Tuning a minibinder against an enoyl-CoA hydratase-related protein

The target was an enoyl-CoA hydratase-related protein from Kitasatospora herbaricolor: MVIKLETVLVEIEGPVATISLDRPEKKNAMNPQMHADMNAALDEIEAAGGVKVVVVTGNGDSFSAGMDLEECFLRPYEDPMLFYRTNLVALRWFQRLKAFPAVTVAKVNGFAFGGGVLVTGICDLAVA

The binder began as this sequence: NERVRKFLRVIRKVFRKLKEKGYSDEDLDLFKQITKEFLEFLIEVDDDEDFEELLEEFEEIFE

Predicted complex (target, then binder):
Amino acid sequence: MVIKLETVLVEIEGPVATISLDRPEKKNAMNPQMHADMNAALDEIEAAGGVKVVVVTGNGDSFSAGMDLEECFLRPYEDPMLFYRTNLVALRWFQRLKAFPAVTVAKVNGFAFGGGVLVTGICDLAVA
Amino acid sequence: NERVRKFLRVIRKVFRKLKEKGYSDEDLDLFKQITKEFLEFLIEVDDDEDFEELLEEFEEIFE
């Protein structure tokens, strides 16, 4: 089963689901849409049932350029509280991934920074 | 550990800016709630044994 979201590709084959970050032209940087897509990806994997292993990887040459925590909280928006509320969506999928009832694997295919490195710490296993 | 300490420094700066801009107590409480959840998650991911000390430092930012 293949599910193509705006910024993420989900492939489910038997007990293995693969989530590929799919903004290779932006080094898979985590924008607000990617946070929403990651939550939707986990929804699809849960709905499919029977998944025992979840692999997170990057499409293209990078794993993820991530999100810089300082930049995410100090980014100049007219409403800083709206910016922080948006980042709650990010926290949600990070927490869901860490607690996910399957073995989680970060397949670090290339460059990882900030939130990208955080994902490698969240997963049960990380391979390069 | 370094990630958690960087986070605390960022939170202190942002809270100071929010107070300077005159955000309501409700908005400041929401900010504290969101950032506390983030802090607790980061401590868990880093498996940091100093949880109580780091949480105390966090609370001091808002005092």
């Amino acid at each position: 089963m293949v599910i193509k979201l705006e910024t993420v590709l989900v492939e489910i084959e038997g007990p293995v689901a693969t989530i590929s970050l799919d903004r290779p032209e932006k080094k898979n940087a985590m924008n607000p849409q990617m946070h929403a897509d990651m939550n939707a990806a986990l929804d699809e994997i849960e709905a499919a049932g029977g998944v025992k292993v979840v692999v997170v990887t990057g499409n293209g040459d990078s794993f993820s350029a991530g999100m810089d925590l300082e930049e995410c909280f100090l980014r100049p928006y007219e409403d800083p509280m709206l910016f922080y509320r948006t980042n709650l969506v990010a926290l949600r999928w990070f927490q869901r991934l860490k607690a996910f009832p399957a073995v989680t694997v970060a397949k670090v295919n290339g460059f990882a920074f900030g939130g990208g490195v955080l994902v490698t710490g969240i997963c049960d296993l990380a391979v390069a | 550990n370094e990630r958690v300490r960087k986070f605390l420094r960022v939170i202190r700066k942002v809270f100071r800016k929010l107070k300077e801009k005159g955000y309501s107590d409700e908005d400041l409480d929401l900010f504290k709630q969101i950032t506390k959840e983030f802090l607790e998650f980061l401590i868990e991911v880093d498996d940091d044994e100093d949880f109580e000390e780091l949480l105390e430092e966090f609370e001091e930012i808002f005092e």

All structures and outcomes here were computed, and none was tested by experiment.

The first step made two replacements in the binder's first helix, R3H and K17H, and predicted affinity rose. Arg3 had rested against the target's Leu118, whereas the shorter His3 met Val117. His17 grazed the target's Glu78, where lysine had found no steady partner. The whole binder also shifted, bringing its Phe31 and Ile34 onto the target's Phe83, so the gain may have come from better seating overall. This design became the current lead.

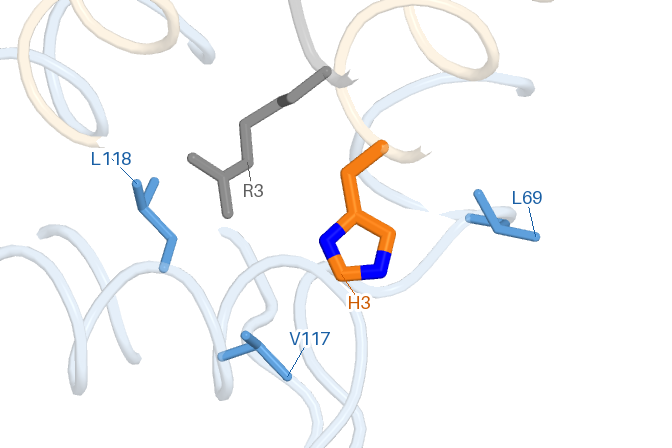
R3H near the target's Val117 and Leu118, with the old side chain gray, the new one orange and target residues blue. Throughout, dashed lines are the polar contacts of just the one model drawn; the text follows the consensus of the predictions, so the two can differ.

Next came E37D and F41I in the second helix, and predicted affinity fell sharply. Glu37 had only brushed the target, but Phe41 had nestled among the target's Leu91, Phe94, Gln95, Lys98, Leu118 and Ile122. The variant could not be placed reliably, perhaps because isoleucine could not fill that largely hydrophobic site as a ring did.

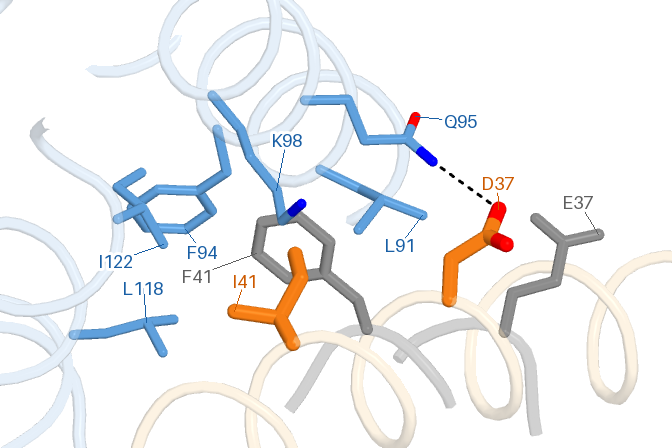
F41I and E37D beside the target's Leu91, Phe94 and Ile122.

Pairing H17R with F38Y also brought a large fall in predicted affinity. Unlike the peripheral His17, Phe38 had been surrounded by the target's Met67, Asn87, Ala90, Leu91 and Phe94. Burying a hydroxyl there may have been costly, though no dependable model of the complex emerged to show it.

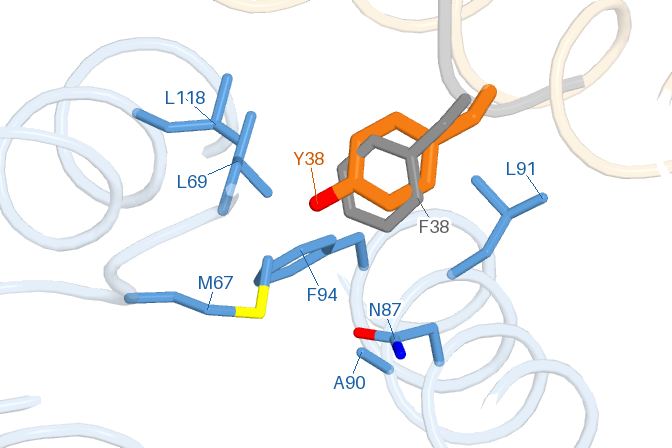
F38Y among the target's Met67, Asn87, Leu91 and Phe94.

With L18Y in the first helix and D50E in a loop, predicted affinity held about level. Tyr18 kept leucine's contact with the target's Pro80, and added packing against Tyr77 and a hydrogen bond to its backbone. Binder position 50 had no steady partner either way. The added contacts brought no clear benefit, and the current lead stayed.

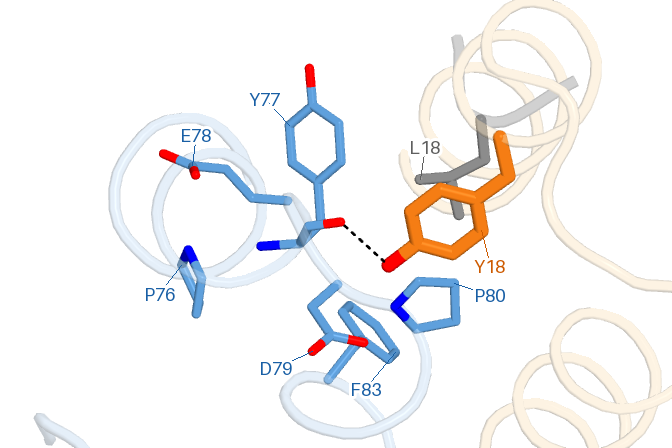
L18Y beside the target's Tyr77 and Pro80.

The following step combined L18G and F41M, and predicted affinity fell steeply. No convincing binding arrangement remained. Glycine removed the side chain that had met the target's Pro80 and tends to loosen helices, while methionine put a flexible chain in place of the binder's well-enclosed ring. Either could have been responsible.

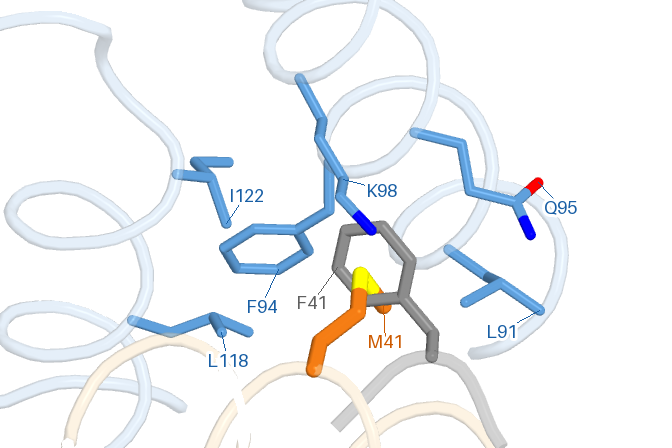
F41M amid the target's Leu91, Phe94, Lys98 and Ile122.

E37Q was tried alone, and predicted affinity fell. Both glutamate and its neutral counterpart merely skimmed the target's Leu91. Nearby, however, the binder's Ile34 lost the target's Phe83 and Asn87, and the binder's Thr35 also parted from Phe83. The cost seemed indirect, and the contacts did not reveal how it arose.

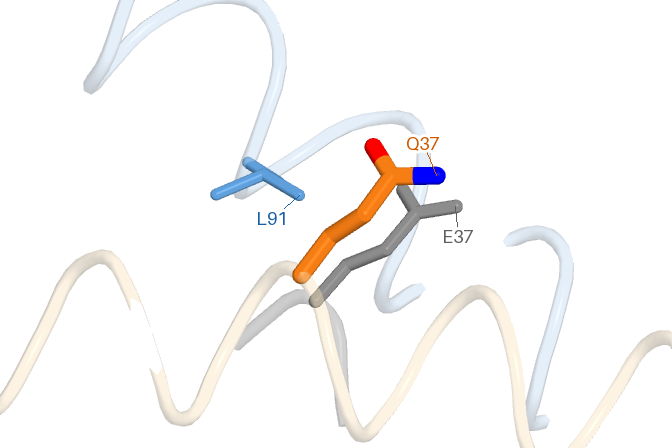
E37Q next to the target's Leu91.

After L30W and F38P, both in the second helix, predicted affinity dropped far below that of the current lead. Leu30 had lain against the target's Met81 and Tyr84, where tryptophan may have been too bulky. Proline removed the binder's Phe38 ring and probably disrupted the helix. The variant's position on the target was uncertain.

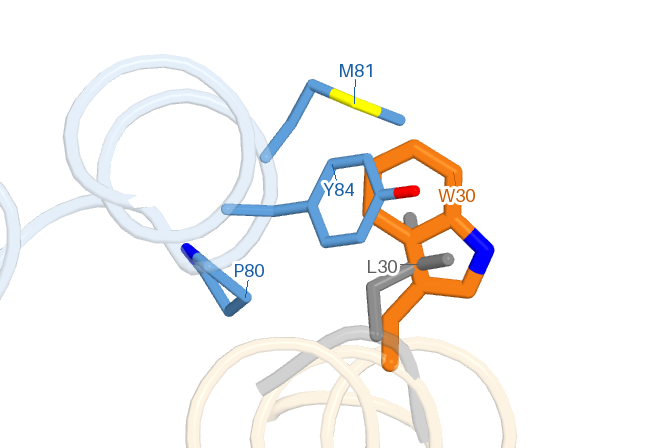
L30W near the target's Met81 and Tyr84, with the variant laid onto the earlier design's pose.

F41Y with E44G produced another large fall in predicted affinity, and no trustworthy complex. Tyrosine kept the ring at binder position 41 but added a polar group where the surroundings had been mostly oily. Glycine took away the side chain that had leaned on the target's Lys98, and may have weakened the helix too.

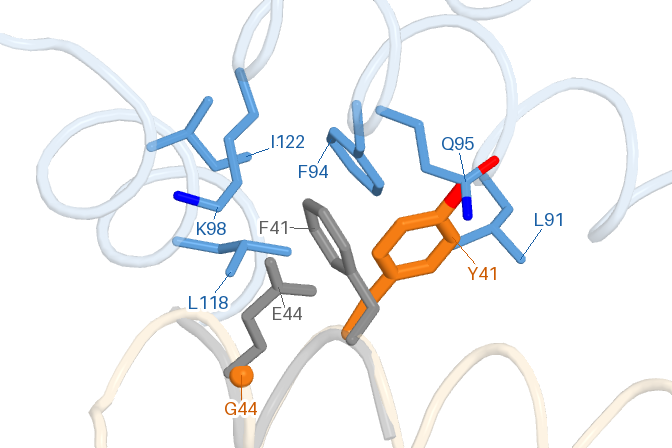
F41Y and E44G near the target's Phe94 and Lys98, with the variant overlaid on the earlier design's pose.

Then came L28V and E37I, and predicted affinity fell heavily. Leu28 had touched the target's Pro80, and Glu37 had just reached the target's Leu91. Valine and isoleucine both branch close to the backbone, which might have suited the second helix poorly, but the model was too uncertain to show their contacts.

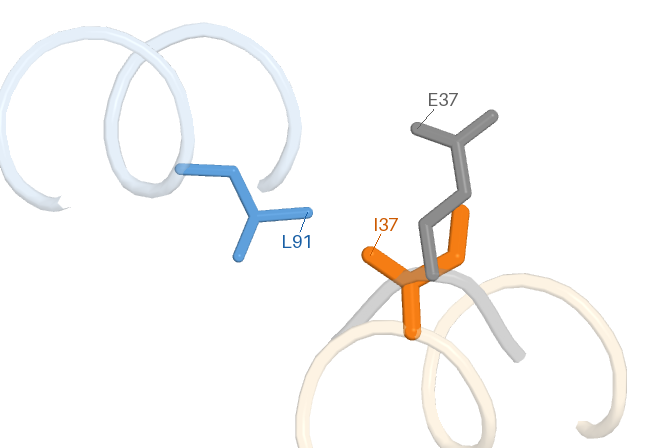
E37I beside the target's Leu91.

The next step changed both histidines, through H3Q and H17R, and predicted affinity fell. Gln3 kept only a glancing contact with the target's Val117, while Arg17 brushed the target's Leu74 instead of Glu78. Compact rings may have fitted these spots better than flexible chains.

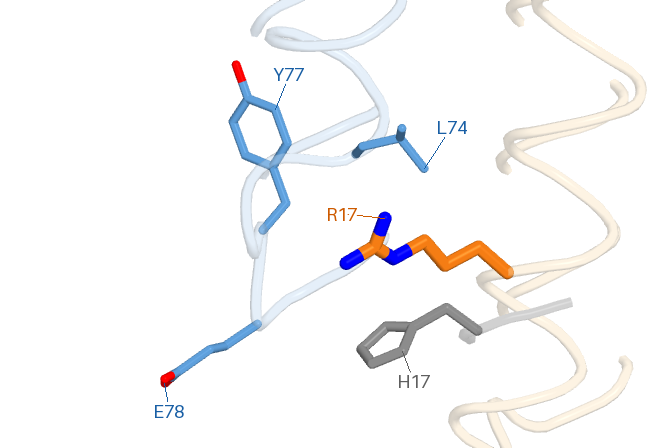
H17R near the target's Leu74, Tyr77 and Glu78.

The single replacement I34L lowered predicted affinity. Ile34 had fitted among the target's Phe83, Tyr84, Asn87 and Leu88, and with leucine the binder had no well-defined placement. Since the two side chains are equal in size and similarly hydrophobic, shape was the likely difference.

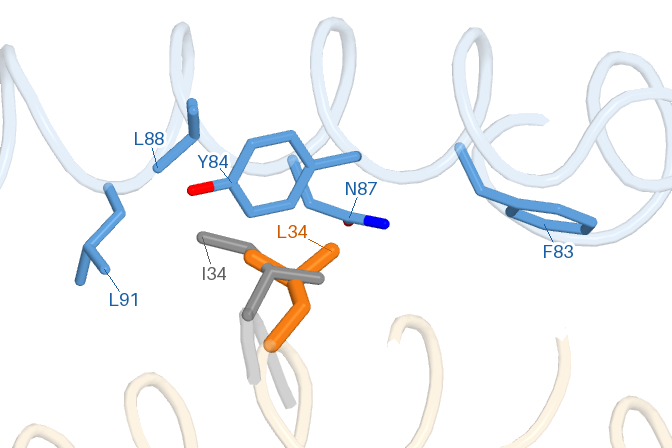
I34L among the target's Phe83, Tyr84, Asn87 and Leu88.

When Y23I and V45A were made together, predicted affinity fell a long way. Tyr23, in the loop after the first helix, had hydrogen-bonded to the backbone of the target's Glu78 and rested on Pro80. Val45 had met the target's Lys98, Leu118, Gly121 and Ile122. An isoleucine side chain cannot make that bond, and alanine fills less space, so both ends of the interface may have suffered. No reliable pose was found.

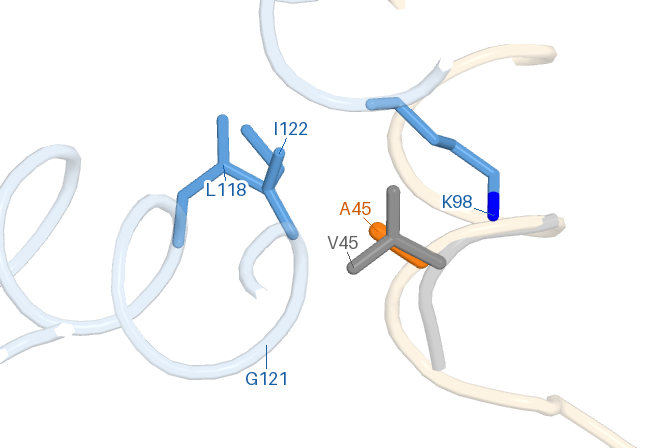
V45A near the target's Leu118, Gly121 and Ile122, with the variant superimposed on the earlier design's pose.

L18Y then returned alongside D46F, and predicted affinity rose sharply. Where leucine had met only the target's Pro80, Tyr18 also lay against the target's Tyr77 and Asp79 and hydrogen-bonded to their backbones. In the second helix, Asp46 had lacked a steady partner, but Phe46 reached the target's hydrophobic Leu118. The level result for L18Y with D50E suggested that Phe46 mattered, although D46F was never tried alone. Both replacements entered the current lead.

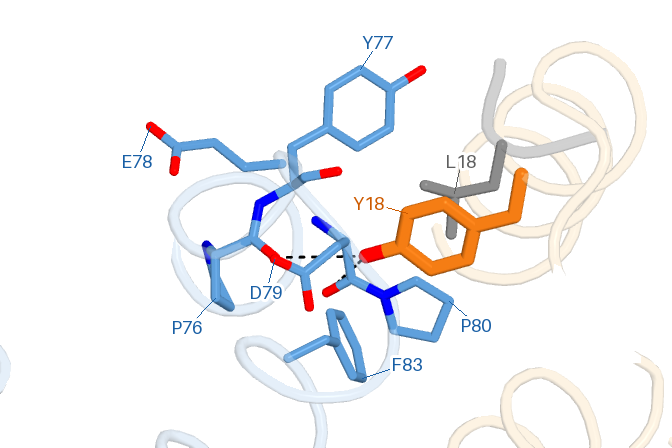
L18Y beside the target's Tyr77, Asp79 and Pro80.

K6E and I34P followed, with a steep fall in predicted affinity. The charge reversal in the first helix traded a faint contact with the target's Glu70 for one with Leu69. Pro34 kept the target's Tyr84 but lost Phe83, Asn87 and Leu88, and the binder's Tyr18 lost its bond to the target's Asp79. Reduced packing and a strained helix were plausible causes.

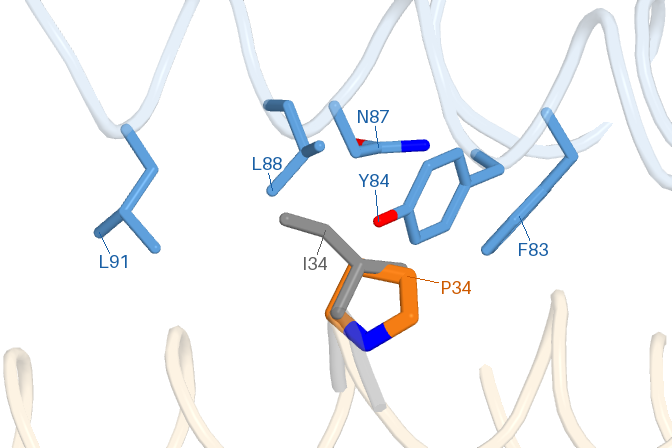
I34P facing the target's Phe83, Tyr84, Asn87 and Leu88.

With V14F alone, in the first helix, predicted affinity rose. Valine had touched the target's Leu74 and Tyr77, whereas the larger ring reached Phe73, Pro76, Tyr77 and Phe83, an aromatic-rich patch that it probably filled better. The binder's His17 gained hydrogen bonds to the target's Glu78 and the Tyr77 backbone, while the binder's Tyr18 lost its bonds to the Tyr77 and Asp79 backbones. Phe14 was carried forward.

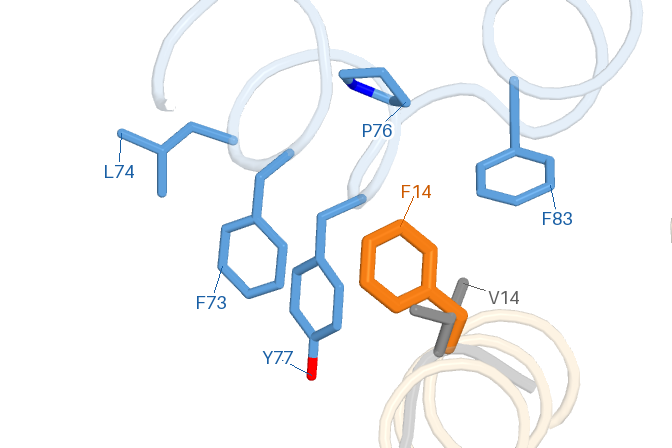
V14F among the target's Phe73, Pro76, Tyr77 and Phe83.

Combining I34T with F41Y sent predicted affinity sharply down and left the binding geometry unresolved. Ile34 had sat by the target's Phe83 and Leu88, and Phe41 by the target's Phe94 and Ile122. Each replacement added a hydroxyl, which these largely nonpolar sites presumably tolerated poorly.

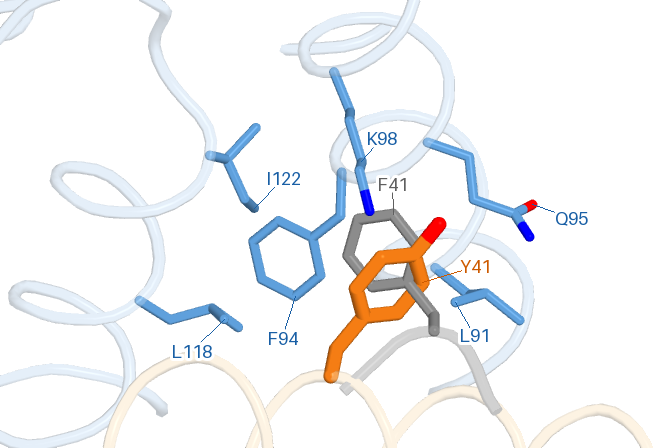
F41Y amid the target's Leu91, Phe94 and Ile122.

F7Y and T35S, in the first and second helices respectively, raised predicted affinity. Neither ring at binder position 7 made steady contact, and Ser35 touched the target's Phe83 more lightly than threonine had, so their own contacts did not explain the gain. A subtle resettling may have, since the binder's His3, Ile11 and Tyr18 picked up the target's Val117, Phe83 and Asp79, respectively. Both replacements were kept.

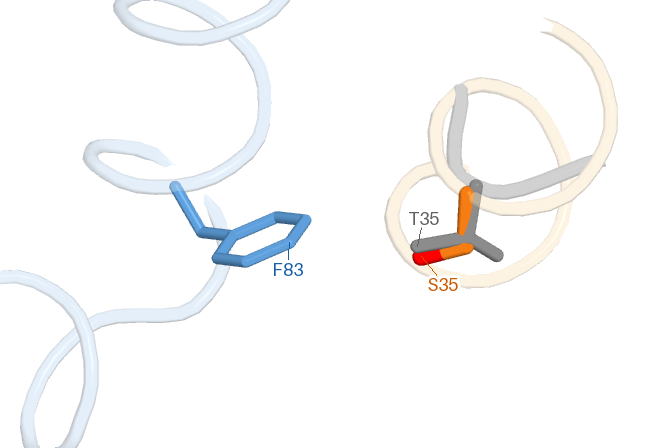
T35S next to the target's Phe83.

The best design overall thus carried R3H, F7Y, V14F, K17H, L18Y, T35S and D46F. Its interface was modelled with confidence, and its predicted affinity stood far above that of the starting design.

Its sequence was: NEHVRKYLRVIRKFFRHYKEKGYSDEDLDLFKQISKEFLEFLIEVFDDEDFEELLEEFEEIFE

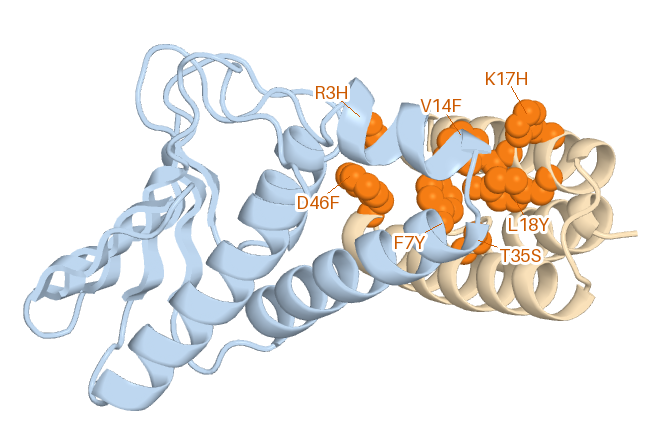
The whole final complex, with the target pale blue, the binder pale orange and side chains that differ from the start as orange spheres.

What, then, did this target want? The predictions favored a hydrophobic stripe along the binder's second helix. That meant branched Ile34 against the target's Phe83 and Tyr84, plain phenylalanine rings at positions 38 and 41 against the target's Leu91 and Phe94, and Val45 and Phe46 against the target's Leu118. For the target's stretch from Phe73 to Phe83, they favored aromatic binder residues, with Phe14 supplying bulk and His17, Tyr18 and Tyr23 supplying hydrogen bonds. In the best design those bonds reached the backbones of the target's Tyr77, Pro76 and Glu78, respectively.

The predictions disfavored leucine at binder position 34 and glutamine in place of Glu37, conservative as both looked. From paired replacements, and so less certainly, they also argued against proline or glycine within the helices, smaller side chains at positions 41 and 45, and hydroxyls at positions 34, 38 and 41.